Designing a nanobody against FlgA

The target was FlgA, a flagellar basal body P-ring formation protein from Rhodobacterales: MQRLVLLCLAAFLAAPPARAGTVVPARPIRGQSILTAGDLTLSDADTPGALSSIEEAVGKEAKVTLYTGRPILVNQIGEPALVERNQLVRMTYADGRLSITAEGRALDRAGVGEEVRVMNLTSRQVVTGQVTPRGGVMVAR

The starting binder was this nanobody: QVQLVESGGGLVQVGGSLRLSCVVSGSISRNSFLGWYRQAPGKRREMVADIDSGGRTDYAGSVKGRFTISRDNAKKTSYLQMNNVKPEDTGVYYCRLIQDRSYWGQGTQVTVSS

This is the structural model for those sequences.
């Protein structure tokens, strides 16, 4: 008599959890080259900090040489470079009320939307900013 | 905290039109870029269009003349007007804001059918 409704809602009756995949190179990938889907495959390894999605890697730049079968770490890839180390760049200080521009020298290689260190050529101060789609650097103060 | 929300994706017939919107919650800097990117399965995420706060635009060659990006600074909104769409325009469309850092929306699916 009387169904006590079981609140055992912890029934993860779903199919077994999908195996965690880790993205590895299918062949050696030189640093500064652009990743393609054909360069990548999944491995059964479960490595902390490693990429798990081939889709998210395609079109990114290898920041170091990547070796066949070794897990690719998230920090080993990034946006394709738009700004090179030692490149002269236009700096814009984005403070919301003033728009100040200066000339700077990039200290890092970086792609659109990535952080880059830049030395202001007038003040010699090093600041960090974001690479813009136009090849400049936007600095927040 | 800055967040971007896309809307307006869906199914559209070849040759048709669709308008995507991206609303930014939080602060937008005076010197900022709003943009639209897209990704088809197995392909890289690619720039479609971007616009700076002064209204200057840039477009991928494959969409120039068919797509128009705009922004309404008062509404903190970016729009992508897609005209004369083609099957190759199918993909997930992402809004991007670049200012103090780079921000992405979660994407909206656009599917072009015959």

The site spanned the target's 92–99 stretch, V112 and G113, and the run from Q130 to M138. The binder's CDR1 lay against the first and last of these, CDR2 met target R134, and CDR3 reached target V112, G113, Q130 and P133. The framework touched the target around E55.

All structures and binding outcomes here are computed predictions, not measurements. Nanobody numbering simply counts along the chain. Each mutant carried two binder swaps and was compared with the baseline, the best design up to that point.

The first mutant combined N31->W and D50->E. N31 had rested on target T92, A94 and M138 and hydrogen-bonded to target S99, while D50 lay against target P133 and formed a salt bridge with R134. Predicted affinity fell sharply. No reliable pose emerged, so the cause is uncertain, though both larger side chains could have disturbed a close fit.

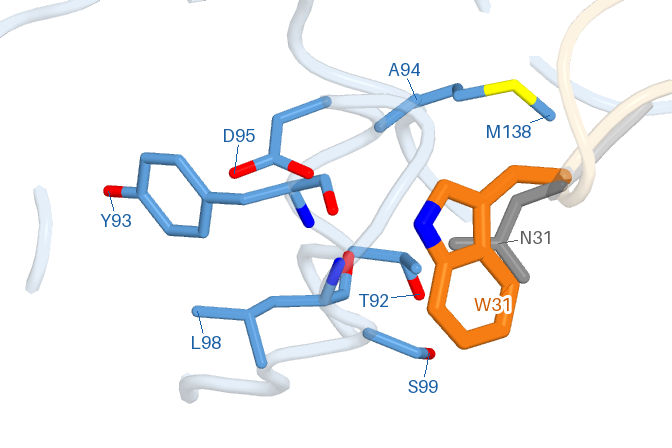
N31->W laid onto the earlier pose near target T92, A94, S99 and M138, with the old side chain gray, the new one orange and target residues blue. Dashes in these pictures mark polar contacts in a single prediction; some don't hold up in repeat predictions, and the text doesn't count them.

Next came S32->N and R56->S. S32 had only grazed target M138, and R56 had hydrogen-bonded through its backbone to target R134. The pair seemed to help predicted binding and became the baseline. Both contacts stayed the same, so they do not explain the gain. Removing a positive charge near the target's arginine may have helped.

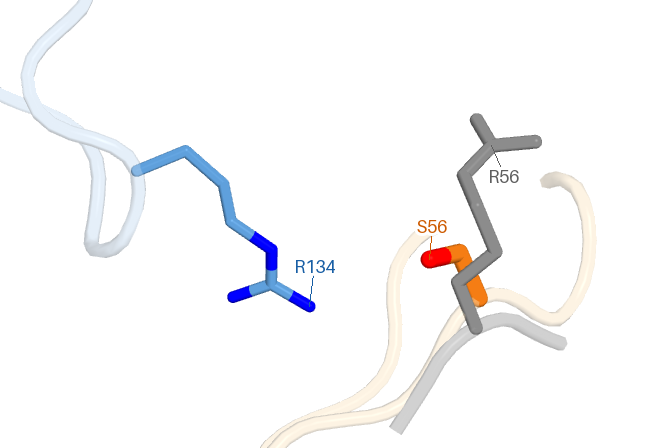
R56->S beside target R134.

N31->L was paired with F33->W. N31 had been touching target A94 and M138, and F33 target T132, P133 and R134. The computed binding call was no change, and the baseline stayed. In a shifted pose, leucine met target M138 and A140, and tryptophan covered Q130, T132, P133 and M138. Binder R96 gained a salt bridge to target E79 while framework contacts were lost, perhaps an even trade.

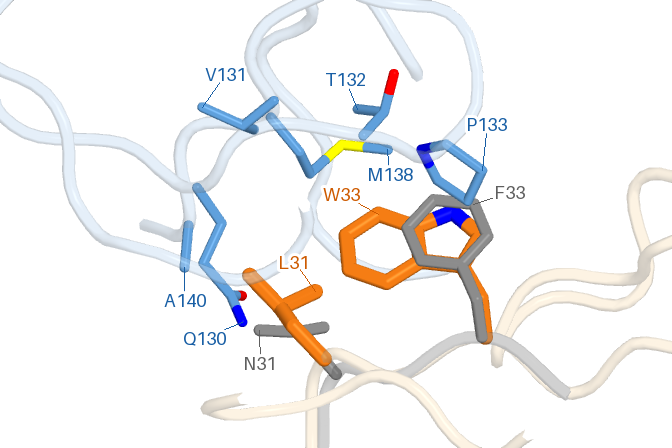
F33->W and N31->L near target Q130, T132, P133, M138 and A140, with the old binder laid onto the new pose.

N32->L and D58->E altered residues that had just brushed target M138 and R134, respectively. The complex was predicted to form much less readily, and could not be modelled with confidence. Such faint contacts do not explain the drop, though N32 may have helped shape CDR1.

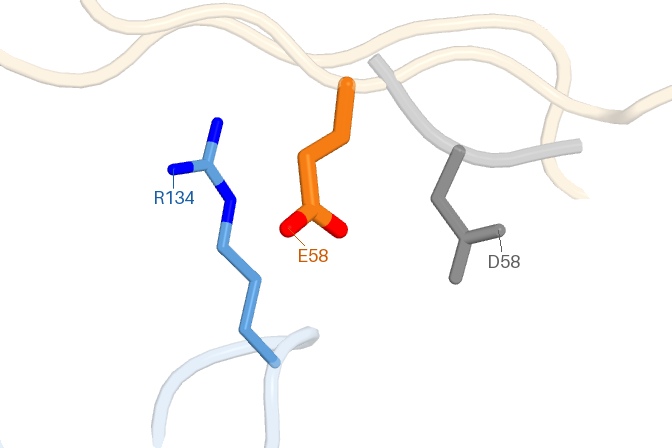
D58->E beside target R134.

N32->K came with D100->N. N32 had sat at the edge of target M138, and the backbone of D100 had hydrogen-bonded to target Q130. The predicted outcome was a large loss, again without a dependable pose. Both mutants replacing N32 had fared badly, which cast suspicion on that position without isolating it.

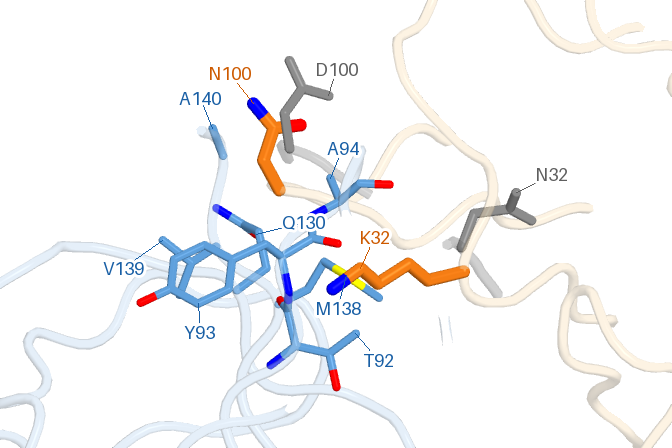
D100->N and N32->K laid onto the earlier pose near target A94, Q130, M138 and A140.

F33->W returned with D100->Y. F33 had lain on target T132, P133 and R134, and D100 had its backbone bond to target Q130. The pair appeared detrimental to predicted binding. The pose changed, with tryptophan on target Q130, T132, P133 and M138 and tyrosine only skimming G113, E114 and Q130. The larger ring at 33 may have reseated the binder, leaving the tyrosine little to hold.

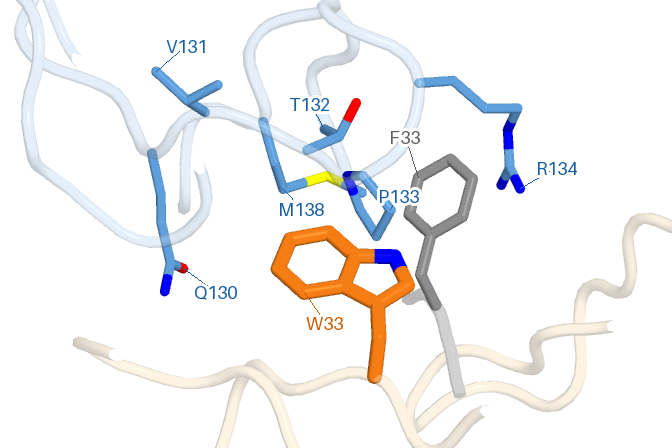
F33->W beside target Q130, T132, P133, R134 and M138.

R96->K and D100->L both changed CDR3. R96 had leaned on target V112 and hydrogen-bonded to its backbone, and D100 had bonded to target Q130. Predicted affinity decreased steeply. Without a trustworthy pose, neither swap could be singled out.

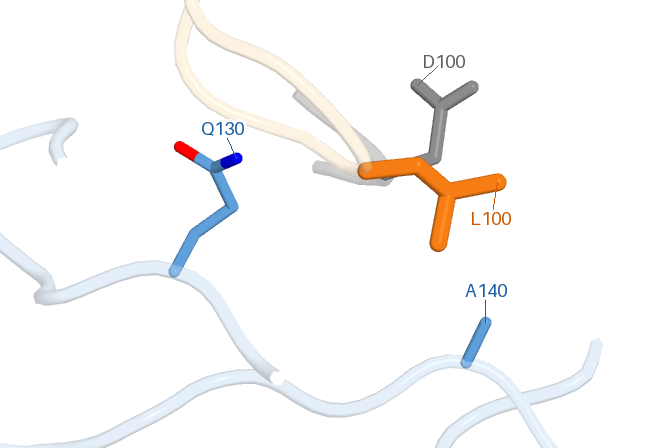
D100->L near target Q130 and A140.

The next mutant carried R30->S and Q99->A. In the baseline, R30 lay against target R97, and Q99 barely reached target Q130 and M138. These swaps seemed to help modelled binding and were carried forward. S30 made a backbone-to-backbone hydrogen bond with target A94 and A99 stayed marginal, while binder Q39 lost its bond to target E55. A small, neutral residue at 30 plausibly let CDR1 settle closer and removed repulsion between two arginines, though the alanine may have contributed.

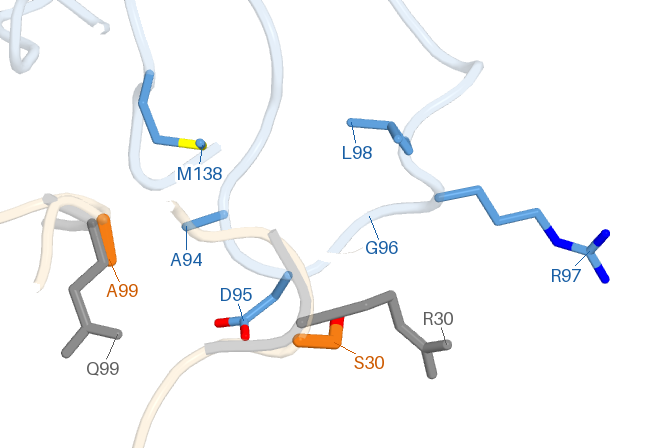
R30->S and Q99->A near target A94, G96, R97 and M138.

D58->W was tried with I98->V. D58 had grazed target R134, and I98 had pressed on target P133. The predicted call was a loss. Tryptophan settled against target R134 and valine against V112 and P133. However, binder G42 and R96 lost hydrogen bonds to target E55 and V112, and D50 came off target P133. The added contacts apparently did not make up for that rearrangement.

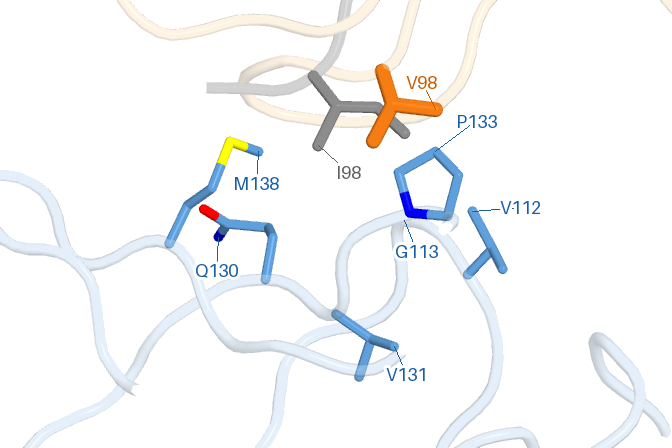
I98->V near target V112, G113, Q130 and P133.

R96->L was then combined with D100->Y. R96 still held target V112, while D100 now only brushed target A94, Q130, M138 and A140. The complex was predicted to form more readily, and this became the baseline. Tyrosine lay across target A94, D95 and A140 and hydrogen-bonded to D95. Leucine made little contact and binder I98 left target P133, but framework Y37 reached target V112 and Q39 regained its bond to E55. Binder R45 also came near the like-charged target K60.

A ring with a hydroxyl suits a small nonpolar patch beside an aspartate. Yet the same tyrosine had missed this patch in the earlier mutant with W33, so any benefit probably depended on the surrounding residues and pose.

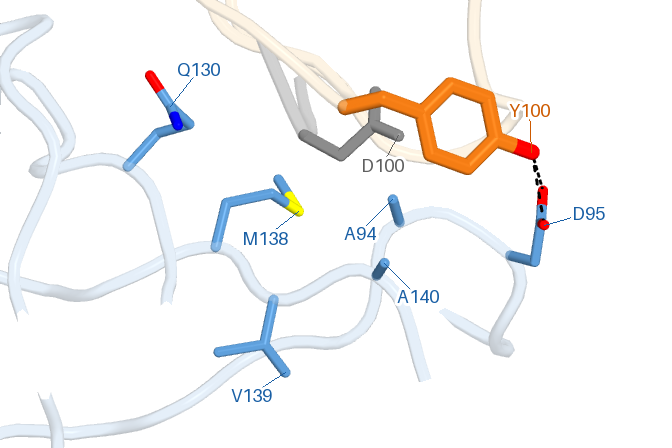
D100->Y beside target A94, D95, M138 and A140.

S30->D and A99->E added two acids. S30 had hydrogen-bonded to the backbone of target A94, and A99 had been on the fringe of target Q130 and M138. The computed outcome was a large loss. D30 touched target G96 instead and E99 stayed peripheral, while binder S29 and N31 lost contacts with target A94 and Y93. Negative charge near target D95 may have pushed CDR1 out of place.

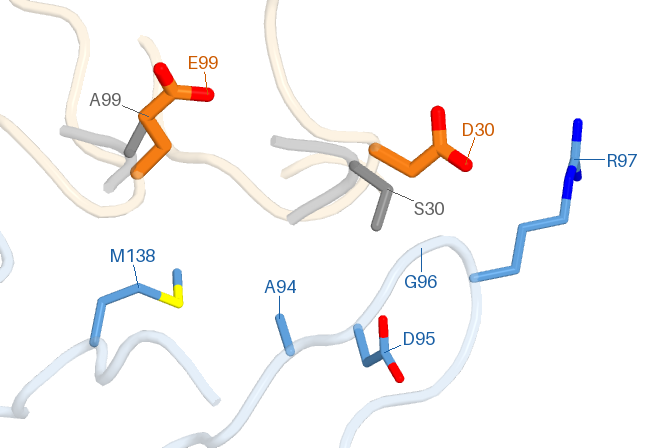
S30->D and A99->E near target A94, D95, G96 and M138.

N31->L was revisited with G54->K. By now N31 hydrogen-bonded to the backbone of target Y93, A94 and G96 and nestled against target A94, L98 and M138. G54 just reached target L98. The pair appeared harmful to predicted binding. Leucine found no stable contact, lysine grazed target S99, and binder S29 and S30 let go of target A94. Leucine had been tolerated alongside W33, before this network formed, but it lacks the amide that probably now anchored the loop.

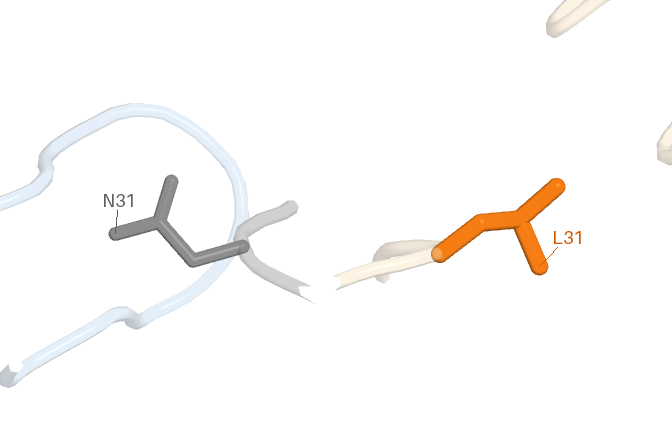
N31->L with the old binder laid onto the new pose, where no target residue is close enough to be drawn.

N31->W and G54->V replaced the same residues, one bonded to the target's Y93–G96 backbone and the other skimming target L98. Predicted affinity dropped heavily. Tryptophan rested on target T92, A94, S99 and M138, valine made no lasting contact, and binder S29 and S30 again left target A94. Bulk seemed a poor substitute for hydrogen bonds, though losing the flexible glycine could also have mattered.

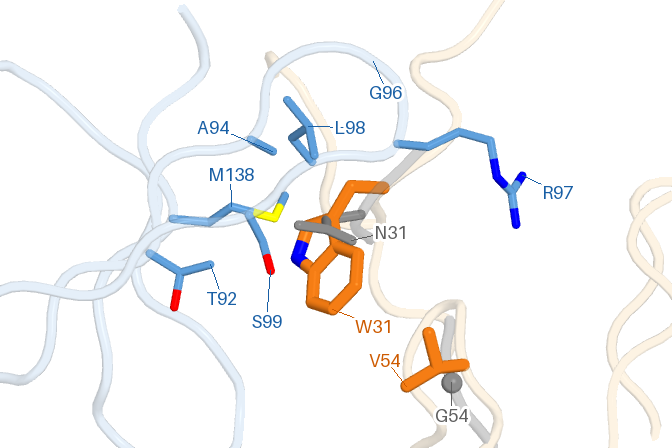
N31->W and G54->V near target T92, A94, L98, S99 and M138.

T57->I accompanied Y100->R. T57 had lightly touched target R134, and Y100 had covered target A94, D95 and A140, bonding to D95. The swaps seemed not to matter for predicted binding and were not kept. Isoleucine stayed marginal, while arginine formed a salt bridge with target D95 that may have offset the loss of the ring.

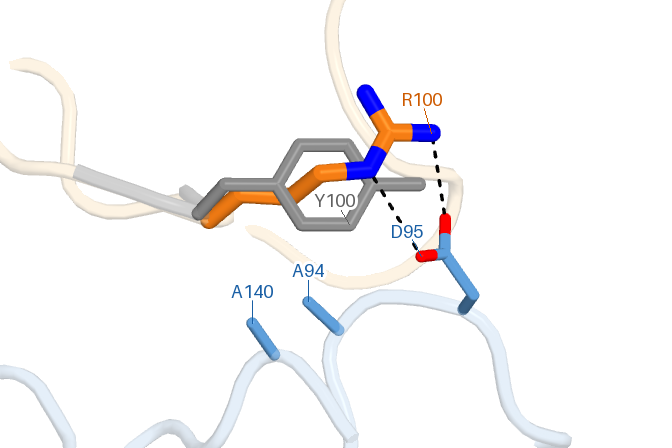
Y100->R beside target A94, D95 and A140.

N31->Y and F33->L changed two CDR1 contacts, N31 at the target's Y93–G96 backbone and F33 across target T132, P133, R134 and M138. The modelled call was a loss. Tyrosine lay on target T92, A94, S99 and M138 without the asparagine's hydrogen bonds, and leucine kept only target P133. Binder S29 and S30 slipped off target A94, as in the previous two N31 mutants, suggesting position 31 was the likelier cause.

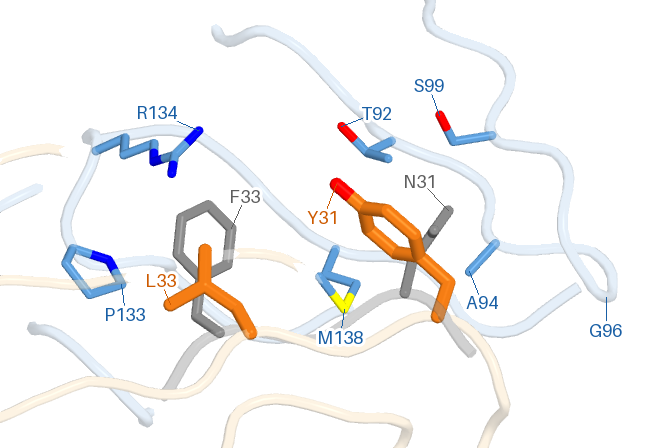
N31->Y and F33->L near target T92, A94, P133, R134 and M138.

S29->E went in with N31->M. S29 had rested on target A94, beside the hydrogen bonds of N31. The complex was predicted to form less readily. Neither new residue held a consistent contact, and binder S30 and Y100 also lost target A94. The missing amide, the added charge or both probably loosened this corner.

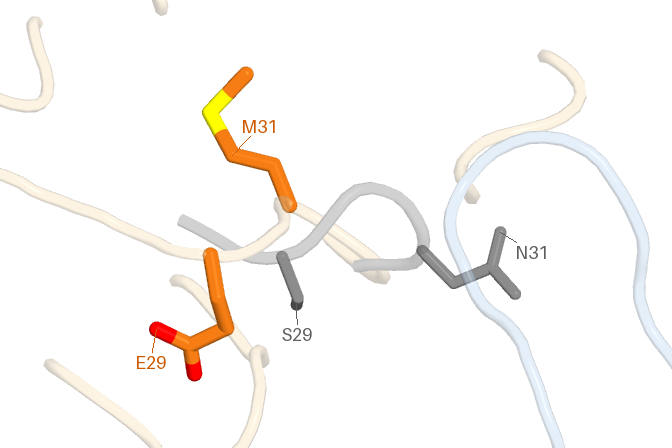
N31->M and S29->E with the old binder laid onto the new pose, where no target residue is close enough to be drawn.

F33->E was paired with I51->V. F33 had spanned target T132, P133, R134 and M138, while I51 hardly met target R134. The predicted outcome was a wash, and the baseline stayed. Glutamate kept only target T132, and valine remained peripheral. New contacts from binder D50 to target R134 and binder I98 to target T132 may have compensated, suggesting the ring was not essential.

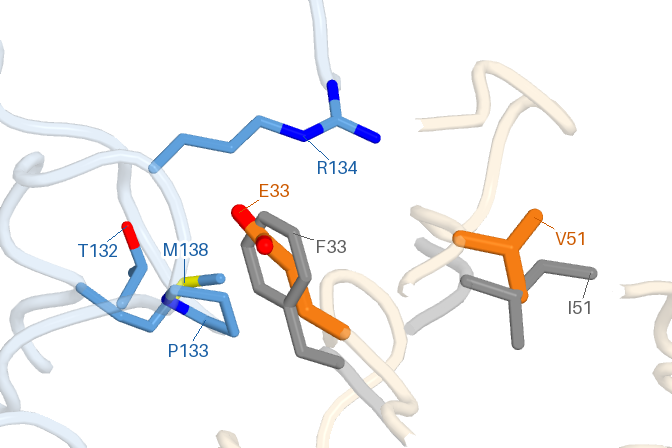
F33->E and I51->V near target T132, P133, R134 and M138.

The best design carried R30->S, S32->N, R56->S, R96->L, Q99->A and D100->Y. It was predicted to bind far better than the start, with a confidently modelled interface. Its sequence was: QVQLVESGGGLVQVGGSLRLSCVVSGSISSNNFLGWYRQAPGKRREMVADIDSGGSTDYAGSVKGRFTISRDNAKKTSYLQMNNVKPEDTGVYYCLLIAYRSYWGQGTQVTVSS

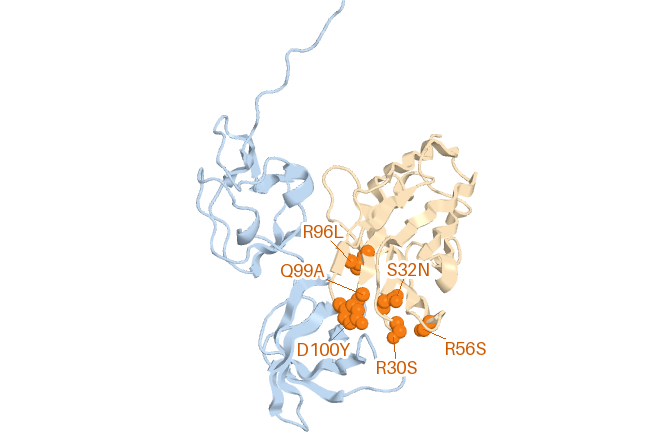
The whole final complex, with the target pale blue, the binder pale orange and side chains that differ from the start as orange spheres.

The predictions favor a binder that hydrogen-bonds to the target's backbone around A94, using small polar residues at 29 and 30 and asparagine at 31. At binder position 100 they favor a partner for target D95, either tyrosine or arginine. Around target R134, the best model used salt bridges from binder D50 and D52 and hydrogen bonds from S56. Binder F33 covered target P133 and its neighbors but seemed replaceable. Binder S102 held target G113 and Q130, while framework Y37, Q39 and G42 added support at target V112 and E55.

The predictions argue against acids at binder positions 29 and 30, large or nonpolar replacements for N31, and leucine or lysine at 32. Because every swap came with a partner, these remain inferences, with the most consistent evidence favoring an intact hydrogen-bond network in CDR1.